# Antibody Fv design review: a YidB family protein

The target is a YidB family protein from Bradyrhizobium.

Target sequence: MRPFDNFGNVFIGLAGQVAASGLPELLGAALKRSSIGNLQTVVDRLSSSGFADRVFSWADNQSKPSISPGEVAEALGPENVASLADSLGVPKESALNLLADKLPTAVGEATKHGEITVHRVRAAG

Starting Fv, numbered sequentially along each chain: VH: QVQLKESGPGLVQPSQTLSLTCTVSGFSLTSSAVNWVRQATGRGLEWMGGVWGKDFAKYNSALKSRLTITRDTSKSQVFLKMHSLQSEDTATYYCARSNEIDGLPPGPFDAWGQGTTVTVSS VL: DIQMTQSPASLSASLGETVTIECRASEDILKYLAWYQQKPGKSPQLLIYNANNLETGVPSRFSGSGSGTQYSLKINSLQSEDVASYFCQHTIFPPWTFGGGTKLELK

Folding the sequences together gives this model.
Amino acid sequence: MRPFDNFGNVFIGLAGQVAASGLPELLGAALKRSSIGNLQTVVDRLSSSGFADRVFSWADNQSKPSISPGEVAEALGPENVASLADSLGVPKESALNLLADKLPTAVGEATKHGEITVHRVRAAG
Amino acid sequence: QVQLKESGPGLVQPSQTLSLTCTVSGFSLTSSAVNWVRQATGRGLEWMGGVWGKDFAKYNSALKSRLTITRDTSKSQVFLKMHSLQSEDTATYYCARSNEIDGLPPGPFDAWGQGTTVTVSS
Amino acid sequence: DIQMTQSPASLSASLGETVTIECRASEDILKYLAWYQQKPGKSPQLLIYNANNLETGVPSRFSGSGSGTQYSLKINSLQSEDVASYFCQHTIFPPWTFGGGTKLELK
């Protein structure tokens, strides 16, 4: 059975639910426990690793272009990925998949609430 | 309809290995986590560890050197093996379900087995 | 690891009274907190999840509140069937540790 996978959200029964609007806070708490520290560091690393346009699109809430687990791993580096996976209590691959799937929404929500700032320096095309 | 039932020996000797089985019904092990929790008589609840996803397991750090939790999803069974038993391991052992969300099972334990009492003779 | 401190350890109250049990987490758990009831000789049962949501079938005289590091379970109009031990648990990140429990008895 495959209910409710339209936007990457997962709905579970009445107990233990995590709503999509609460995901930035949960990721923030996991990041704080990890070597990464916060969501701002994630977006800064992505921006400096060649993914600035995607990060800006997420923050601007206009479009949510995808990012791959491999691209997330490249930006964060293996030690940060391992630390985050341990903080979340999941394998590294699951942490990367979760970040790749959820970062566009989490960045948009965190920017909307003023929790992060995305500094876009437009490169000449 | 959701049910969990623990089974195994009630009496074991010190230094032996404890083997327990949790048999579940009414839900799939591929979509839920199963956790082991123990309670010594008159004491609090101690999360021992759990298993979910593709055989991913996490353990209480105090127990992880001697504890292994595995599962057989086709038989709807979760297993606990704990080595080097001591008298302090005398407790009632529960298995309990929690839901999984995107590889994050941050759910409460919403279904519990009736528990099985294990006594480690001294 | 997140440590949960529960108080009081034991509590005596009369039928019809309102009782409150406290739970403190060593760090912010973002309302990912559950409460369990364990009647004598029985396994624990989920009462409340995510700090303030009643599990299906739980009487409305039970309520939960709190945020950050401080949480409470409240039982209004105590009934005889509420004699039990109560445990809090954080559910944010493993290990999912429990509070030490509160044993509730009738006077």

Every structure here is a prediction, and every binding outcome is inferred from those structures, not measured.

## The heavy-chain loops and L:Y32

Step 1 applies H:K58R + H:D110P to the starting design, the first incumbent (H: and L: mark the binder's heavy and light chains; target residues have no prefix). H:K58 forms a salt bridge with D86, while H:D110 has no stable contact. The predicted effect is neutral, so the incumbent stays. The binder moves, the arginine only grazes D86, G89 and V90, and the proline meets I12, perhaps offsetting the lost bridge.

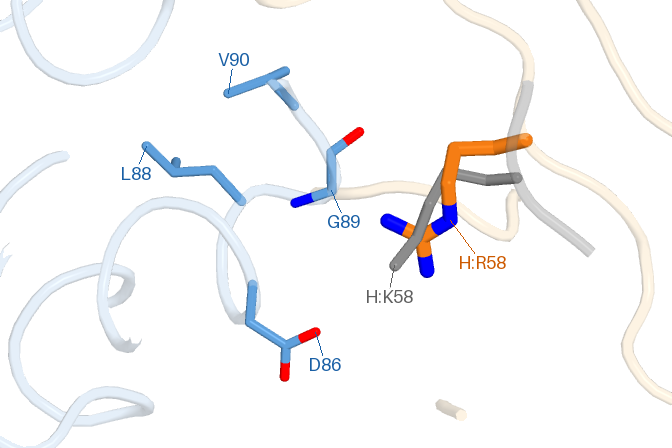
H:K58R near D86, L88, G89 and V90, with the old side chain gray, the new one orange and target residues blue. Throughout, dashed lines are the polar contacts of just the one model drawn; a bond that most other predictions lack is treated as absent in the text.

Step 2 is H:F56H + L:Y32F. H:F56 rests on G89, V90 and P91, and L:Y32 on V18 and L26. The predicted effect is strongly negative, and both edits are dropped. The variant cannot be placed reliably on the target, so neither the more polar ring nor the missing hydroxyl can be singled out.

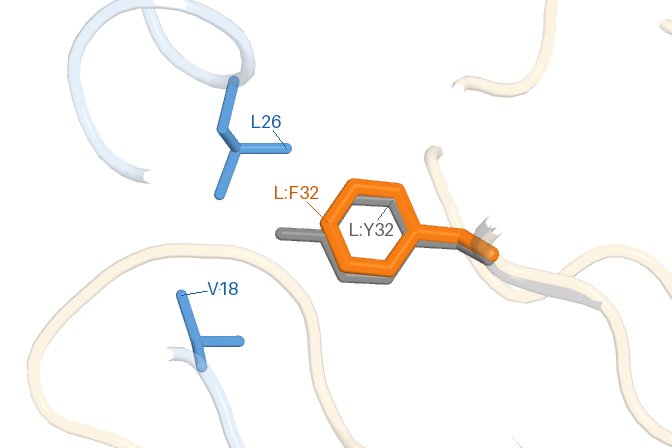
L:Y32F overlaid on the earlier design's pose, with V18 and L26.

Step 3 tries H:N99S + H:D110E, where H:N99 brushes A15 and H:D110 makes no lasting contact. The prediction is unchanged, as is the incumbent. The binder shifts, but neither new side chain engages the target, so there is probably little to gain or lose.

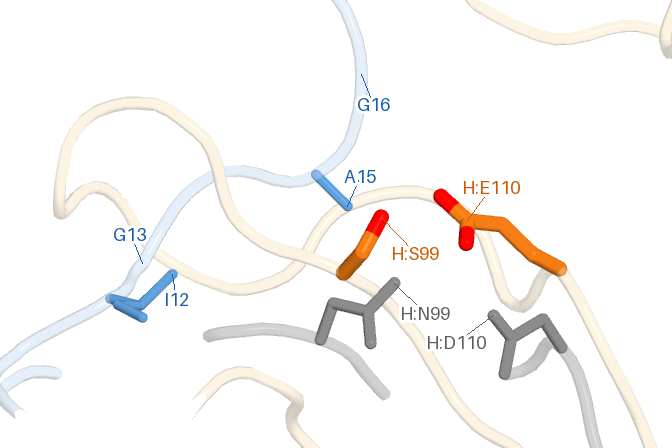
H:N99S + H:D110E near I12, G13, A15 and G16.

Step 4 makes H:D102Q + H:P106I in CDR-H3. H:D102 is salt-bridged to K102, and H:P106 has no consistent partner. Here the predicted effect is positive, and the variant becomes the incumbent. In a shifted pose, the isoleucine lies against L26, the glutamine skims L23, L98 and K102, and H:W52 gains a hydrogen bond to the G89 backbone. Added nonpolar contact may outweigh the lost bridge, though the edits are not separated.

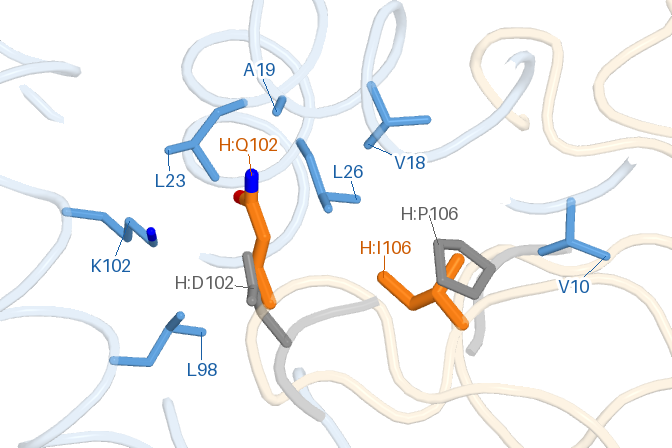
H:D102Q + H:P106I among V18, A19, L23, L26, L98 and K102.

In step 5, H:P105F replaces a proline that lightly touches L88, G89 and V90. With a neutral predicted effect, it is not kept. The phenylalanine finds no stable partner, and H:K58 loses G89 as the binder moves. Extra hydrophobic bulk seems to bring nothing without a surface to cover.

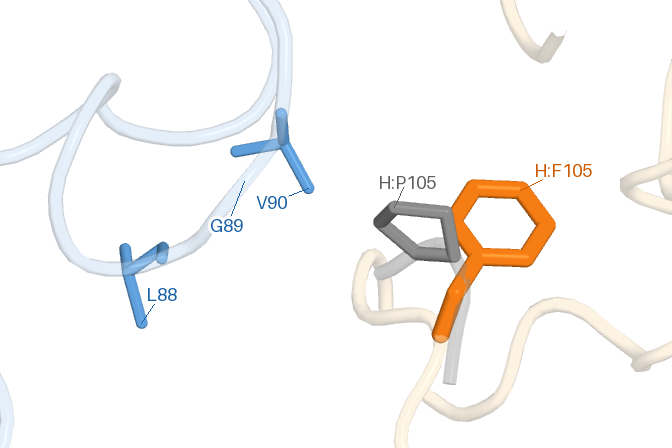
H:P105F beside L88, G89 and V90.

## CDR-H2 and the surface from D86 to K102

Step 6, H:F56S, exchanges the ring lying across G89, V90 and P91 for a small polar side chain. The predicted effect is large and negative, and the incumbent stands. Serine reaches only P91, and the altered pose separates L:Y49 from L14. This target loop probably needs a broad nonpolar face against it.

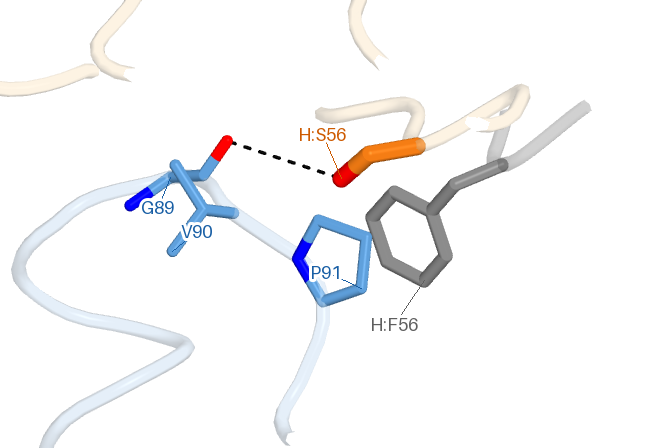
H:F56S at G89, V90 and P91.

Step 7 combines H:K58R + H:Q102D. H:K58 pairs with D86 and touches G89, while H:Q102 sits at the edge of L23, L98 and K102. The predicted effect is negligible, so neither is adopted. After some repositioning, the arginine bridges to D86 and hydrogen-bonds to its backbone, and the aspartate meets L23 and regains the K102 bridge. This hints that step 4 owes more to H:P106I, although the arginine clouds the comparison.

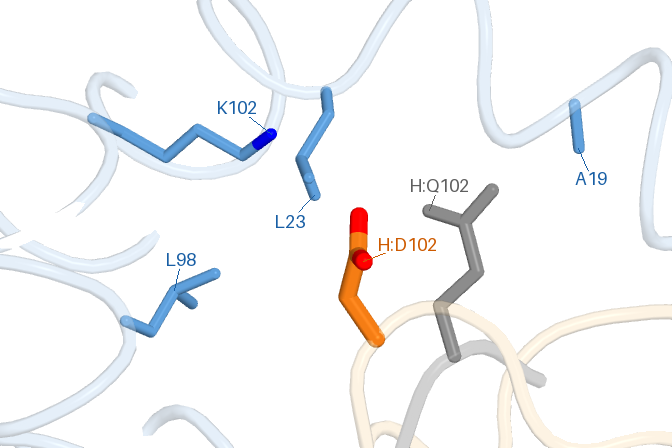
H:Q102D with A19, L23, L98 and K102.

Step 8 tests H:F56H alone, again at the contact with G89, V90 and P91. Its predicted effect is negative, and phenylalanine stays. Histidine keeps V90 and P91 but not G89; as the pose adjusts, H:I106 gains V18 and L:Y32 loses L26. The smaller, more polar ring seems only a partial substitute, though it costs less than serine.

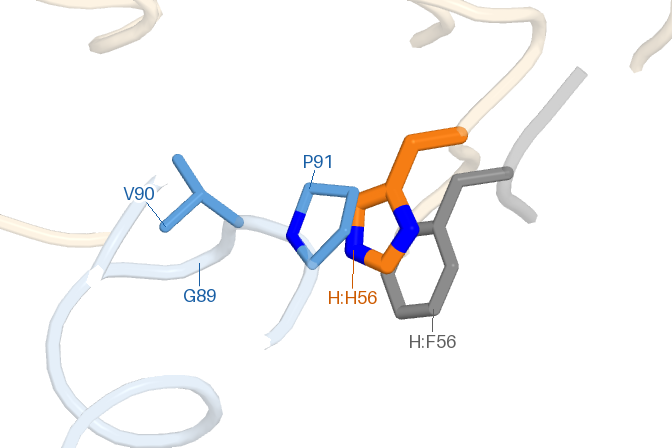
H:F56H against G89, V90 and P91.

Step 9 is H:K54N, at a lysine with no persistent target contact. The predicted effect comes out positive, making this the new incumbent. The asparagine is also out of contact, but the binder settles differently: H:N99 gains G16, H:I106 gains A19 and A20, and H:L104 loses L98. The benefit appears indirect, and the contacts do not reveal how the edit causes it.

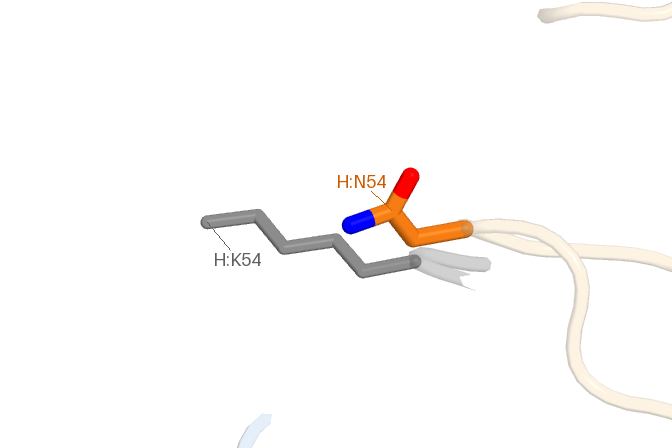
H:K54N, with no target residue close enough to draw.

## CDR-H3 and CDR-L3

Step 10 introduces H:L104K where the leucine nestles against L88 and V90. A strongly negative predicted effect leaves the incumbent in place. Lysine retains only V90, and the rearranged complex loses the H:N99 and H:I106 contacts gained in step 9. L:L30 picks up L26 and the L:P94 backbone hydrogen-bonds to R33, without making up the loss. A charge is probably costly in these nonpolar surroundings.

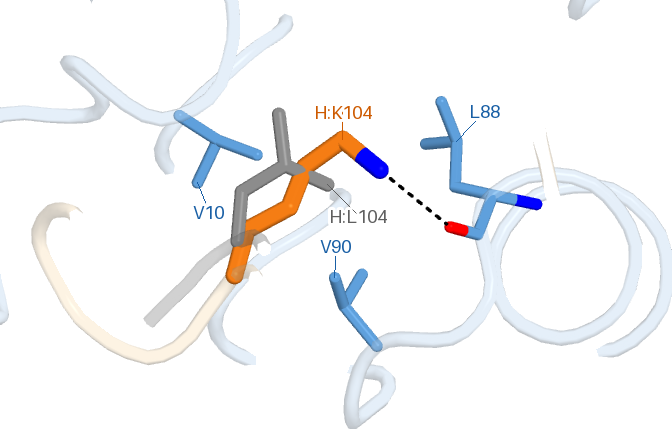
H:L104K with V10, L88 and V90, the old binder overlaid on the new pose.

Step 11 pairs H:F56L + L:F93Y. H:F56 covers G89, V90 and P91, and L:F93 sits among L26, A29, A30, R33 and L88. The predicted effect is sharply negative, and the pair is discarded. No dependable binding geometry emerges. Leucine may cover the loop poorly, or the added hydroxyl may not suit a largely nonpolar pocket.

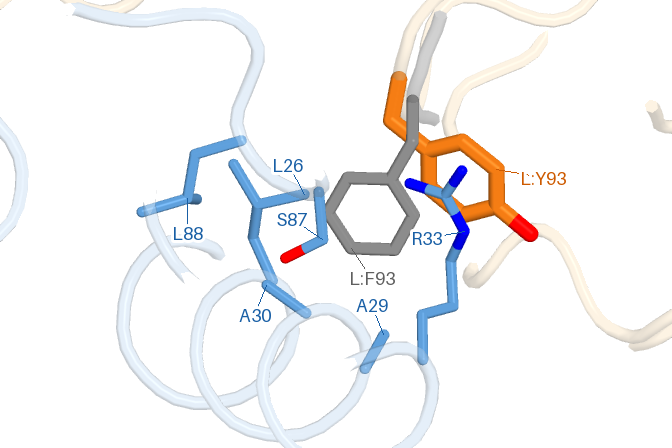
L:F93Y among L26, A29, A30, R33, S87 and L88.

Step 12 brings H:R97F + L:W96F. H:R97 just reaches F11, and L:W96 has no regular target contact. This pair has a positive predicted effect and takes over as the incumbent. Neither phenylalanine holds a contact with the target. Elsewhere H:I101 gains G16 and A20 and H:Q102 gains L23, while H:K58 loses G89, H:N99 loses G16 and H:L104 loses L88. Repacking near the base of CDR-H3 may be responsible, but neither edit can be credited alone.

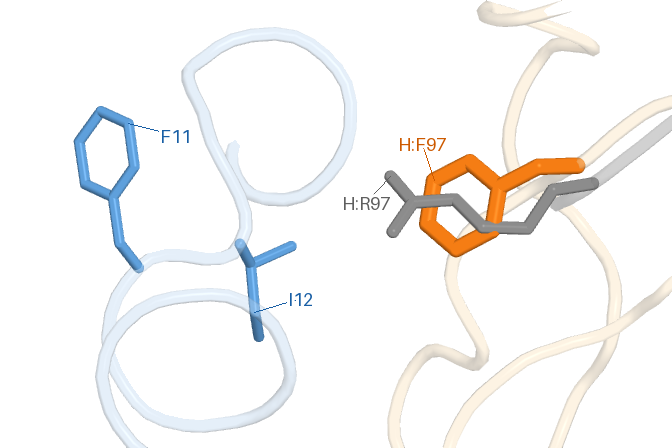
H:R97F near F11 and I12.

Step 13 is H:S28N + H:L104D. H:S28 grazes F4, and H:L104 now lies on V90 and L98. The predicted effect is heavily negative, so the incumbent remains. The complex has no trustworthy arrangement. Given step 10, a charge at the leucine's position is the likelier cause, though it is not isolated here.

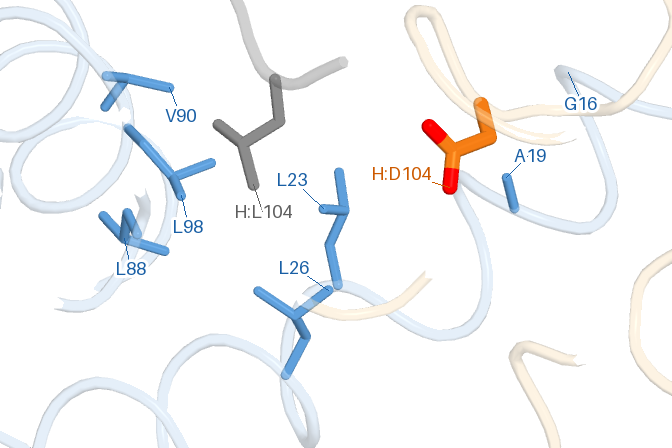
H:L104D overlaid on the earlier design's pose, with L23, L26, L88, V90 and L98.

## The light-chain tyrosines and the target's N-terminal region

Step 14 applies H:G103S + L:Y49I. The glycine skims V90 and S94, while the framework tyrosine spans L14, A15 and V18. The predicted effect is negative by a wide margin, and neither edit is retained. Serine keeps the glycine's faint contacts, but isoleucine meets only G13. In the displaced pose H:K58 bridges to D86, yet H:I101 loses G16 and H:Q102 loses L23 and its hydrogen bond to K102. The missing ring is a plausible cause, though serine could also strain CDR-H3.

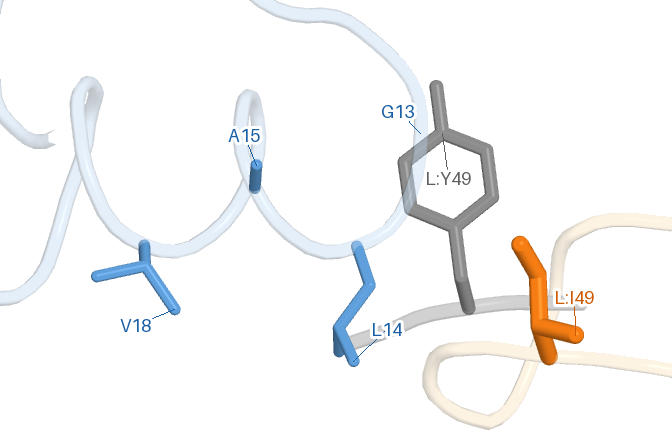
L:Y49I with G13, L14, A15 and V18.

Step 15, H:S28H, alters the serine that brushes F4. The predicted effect is neutral, and serine stays. Histidine makes an equally faint contact with V10, suggesting a peripheral position.

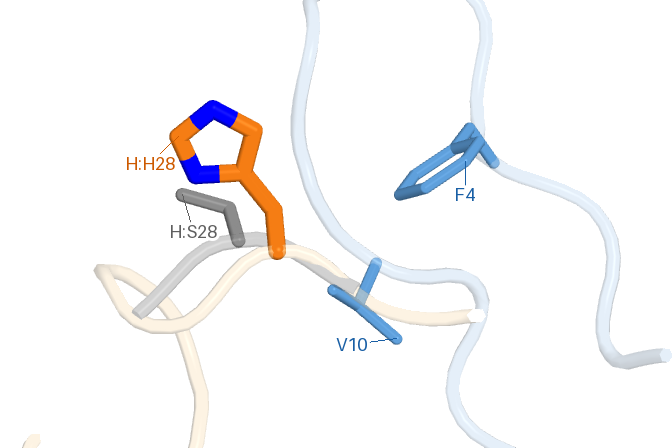
H:S28H near F4 and V10.

Step 16 tries L:Y32T + L:Y49L. L:Y32 lies against A19, G22 and L26 and hydrogen-bonds to the backbone of A19 and G22; L:Y49 covers L14, A15 and V18. The pair is set aside after a strongly negative predicted effect. Threonine has no stable contact, and leucine keeps only A15 and V18. As the binder moves, H:L104 gains L88 and L:F93 gains S87, but H:I101 loses G16 and H:Q102 loses L23 and its hydrogen bond to D101. The smaller side chains probably lack the tyrosines' reach, though their shares are unknown.

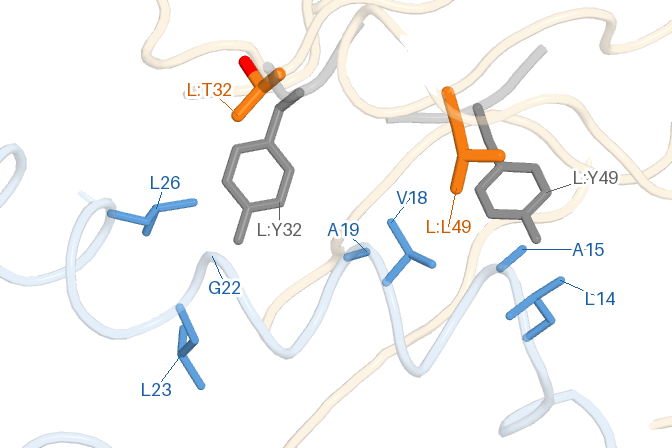
L:Y32T + L:Y49L along L14, A15, V18, A19, G22 and L26.

Step 17 makes H:S31Q, at a serine in slight contact with G8 and N9. The predicted effect is neutral, leaving the incumbent unchanged. Glutamine merely brushes V10, so its extra length apparently adds little.

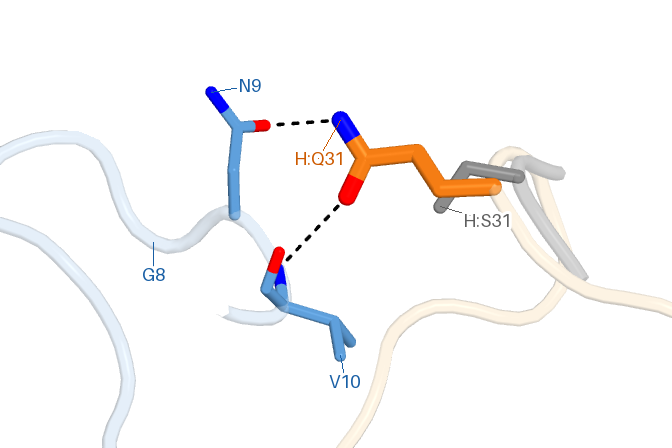
H:S31Q beside G8, N9 and V10.

## The whole interface

The best design comes from step 12 and carries H:K54N + H:R97F + H:D102Q + H:P106I + L:W96F. Its predicted effect relative to the start is strongly positive, and its interface is modelled with confidence.

Final Fv: VH: QVQLKESGPGLVQPSQTLSLTCTVSGFSLTSSAVNWVRQATGRGLEWMGGVWGNDFAKYNSALKSRLTITRDTSKSQVFLKMHSLQSEDTATYYCAFSNEIQGLPIGPFDAWGQGTTVTVSS VL: DIQMTQSPASLSASLGETVTIECRASEDILKYLAWYQQKPGKSPQLLIYNANNLETGVPSRFSGSGSGTQYSLKINSLQSEDVASYFCQHTIFPPFTFGGGTKLELK

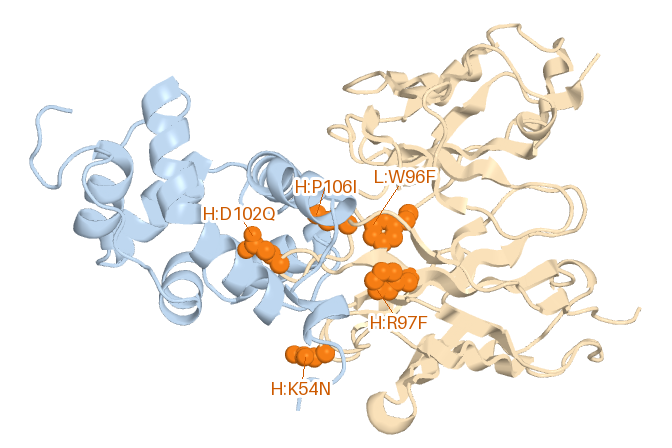
The final complex, with the target pale blue, the binder pale orange and side chains that differ from the start as orange spheres.

The predictions favor broad nonpolar coverage of the target's helical stretch from L14 to R33. H:I101 covers G16, A19 and A20, and H:I106 covers A19, L23 and L26. Aromatic side chains appear to suit the rest: L:Y49 over L14, A15 and V18, L:Y32 at A19, G22 and L26, and L:F93 among L26, A29, A30, R33 and L88. Every variant altering these aromatics is predicted to be much worse, although each carries a second edit.

The clearest preferences lie around the G89–P91 loop. The predictions favor phenylalanine at H:56 over serine or histidine, and an uncharged, hydrophobic side chain such as leucine at H:104, against V90 and L98. Polar contacts supplement this packing: H:W52 with the G89 backbone, H:N99 with the I12 backbone, H:Q102 with D101 and K102, and L:E27 with R33.

Salt bridges to D86 and K102 appear optional, and the CDR-H1 positions tested offer little. Positions with little or no contact, such as H:54 and the H:97 and L:96 pair, can still improve the prediction. Above all, the predictions favor keeping the contacting aromatic rings intact and keeping charge away from H:104.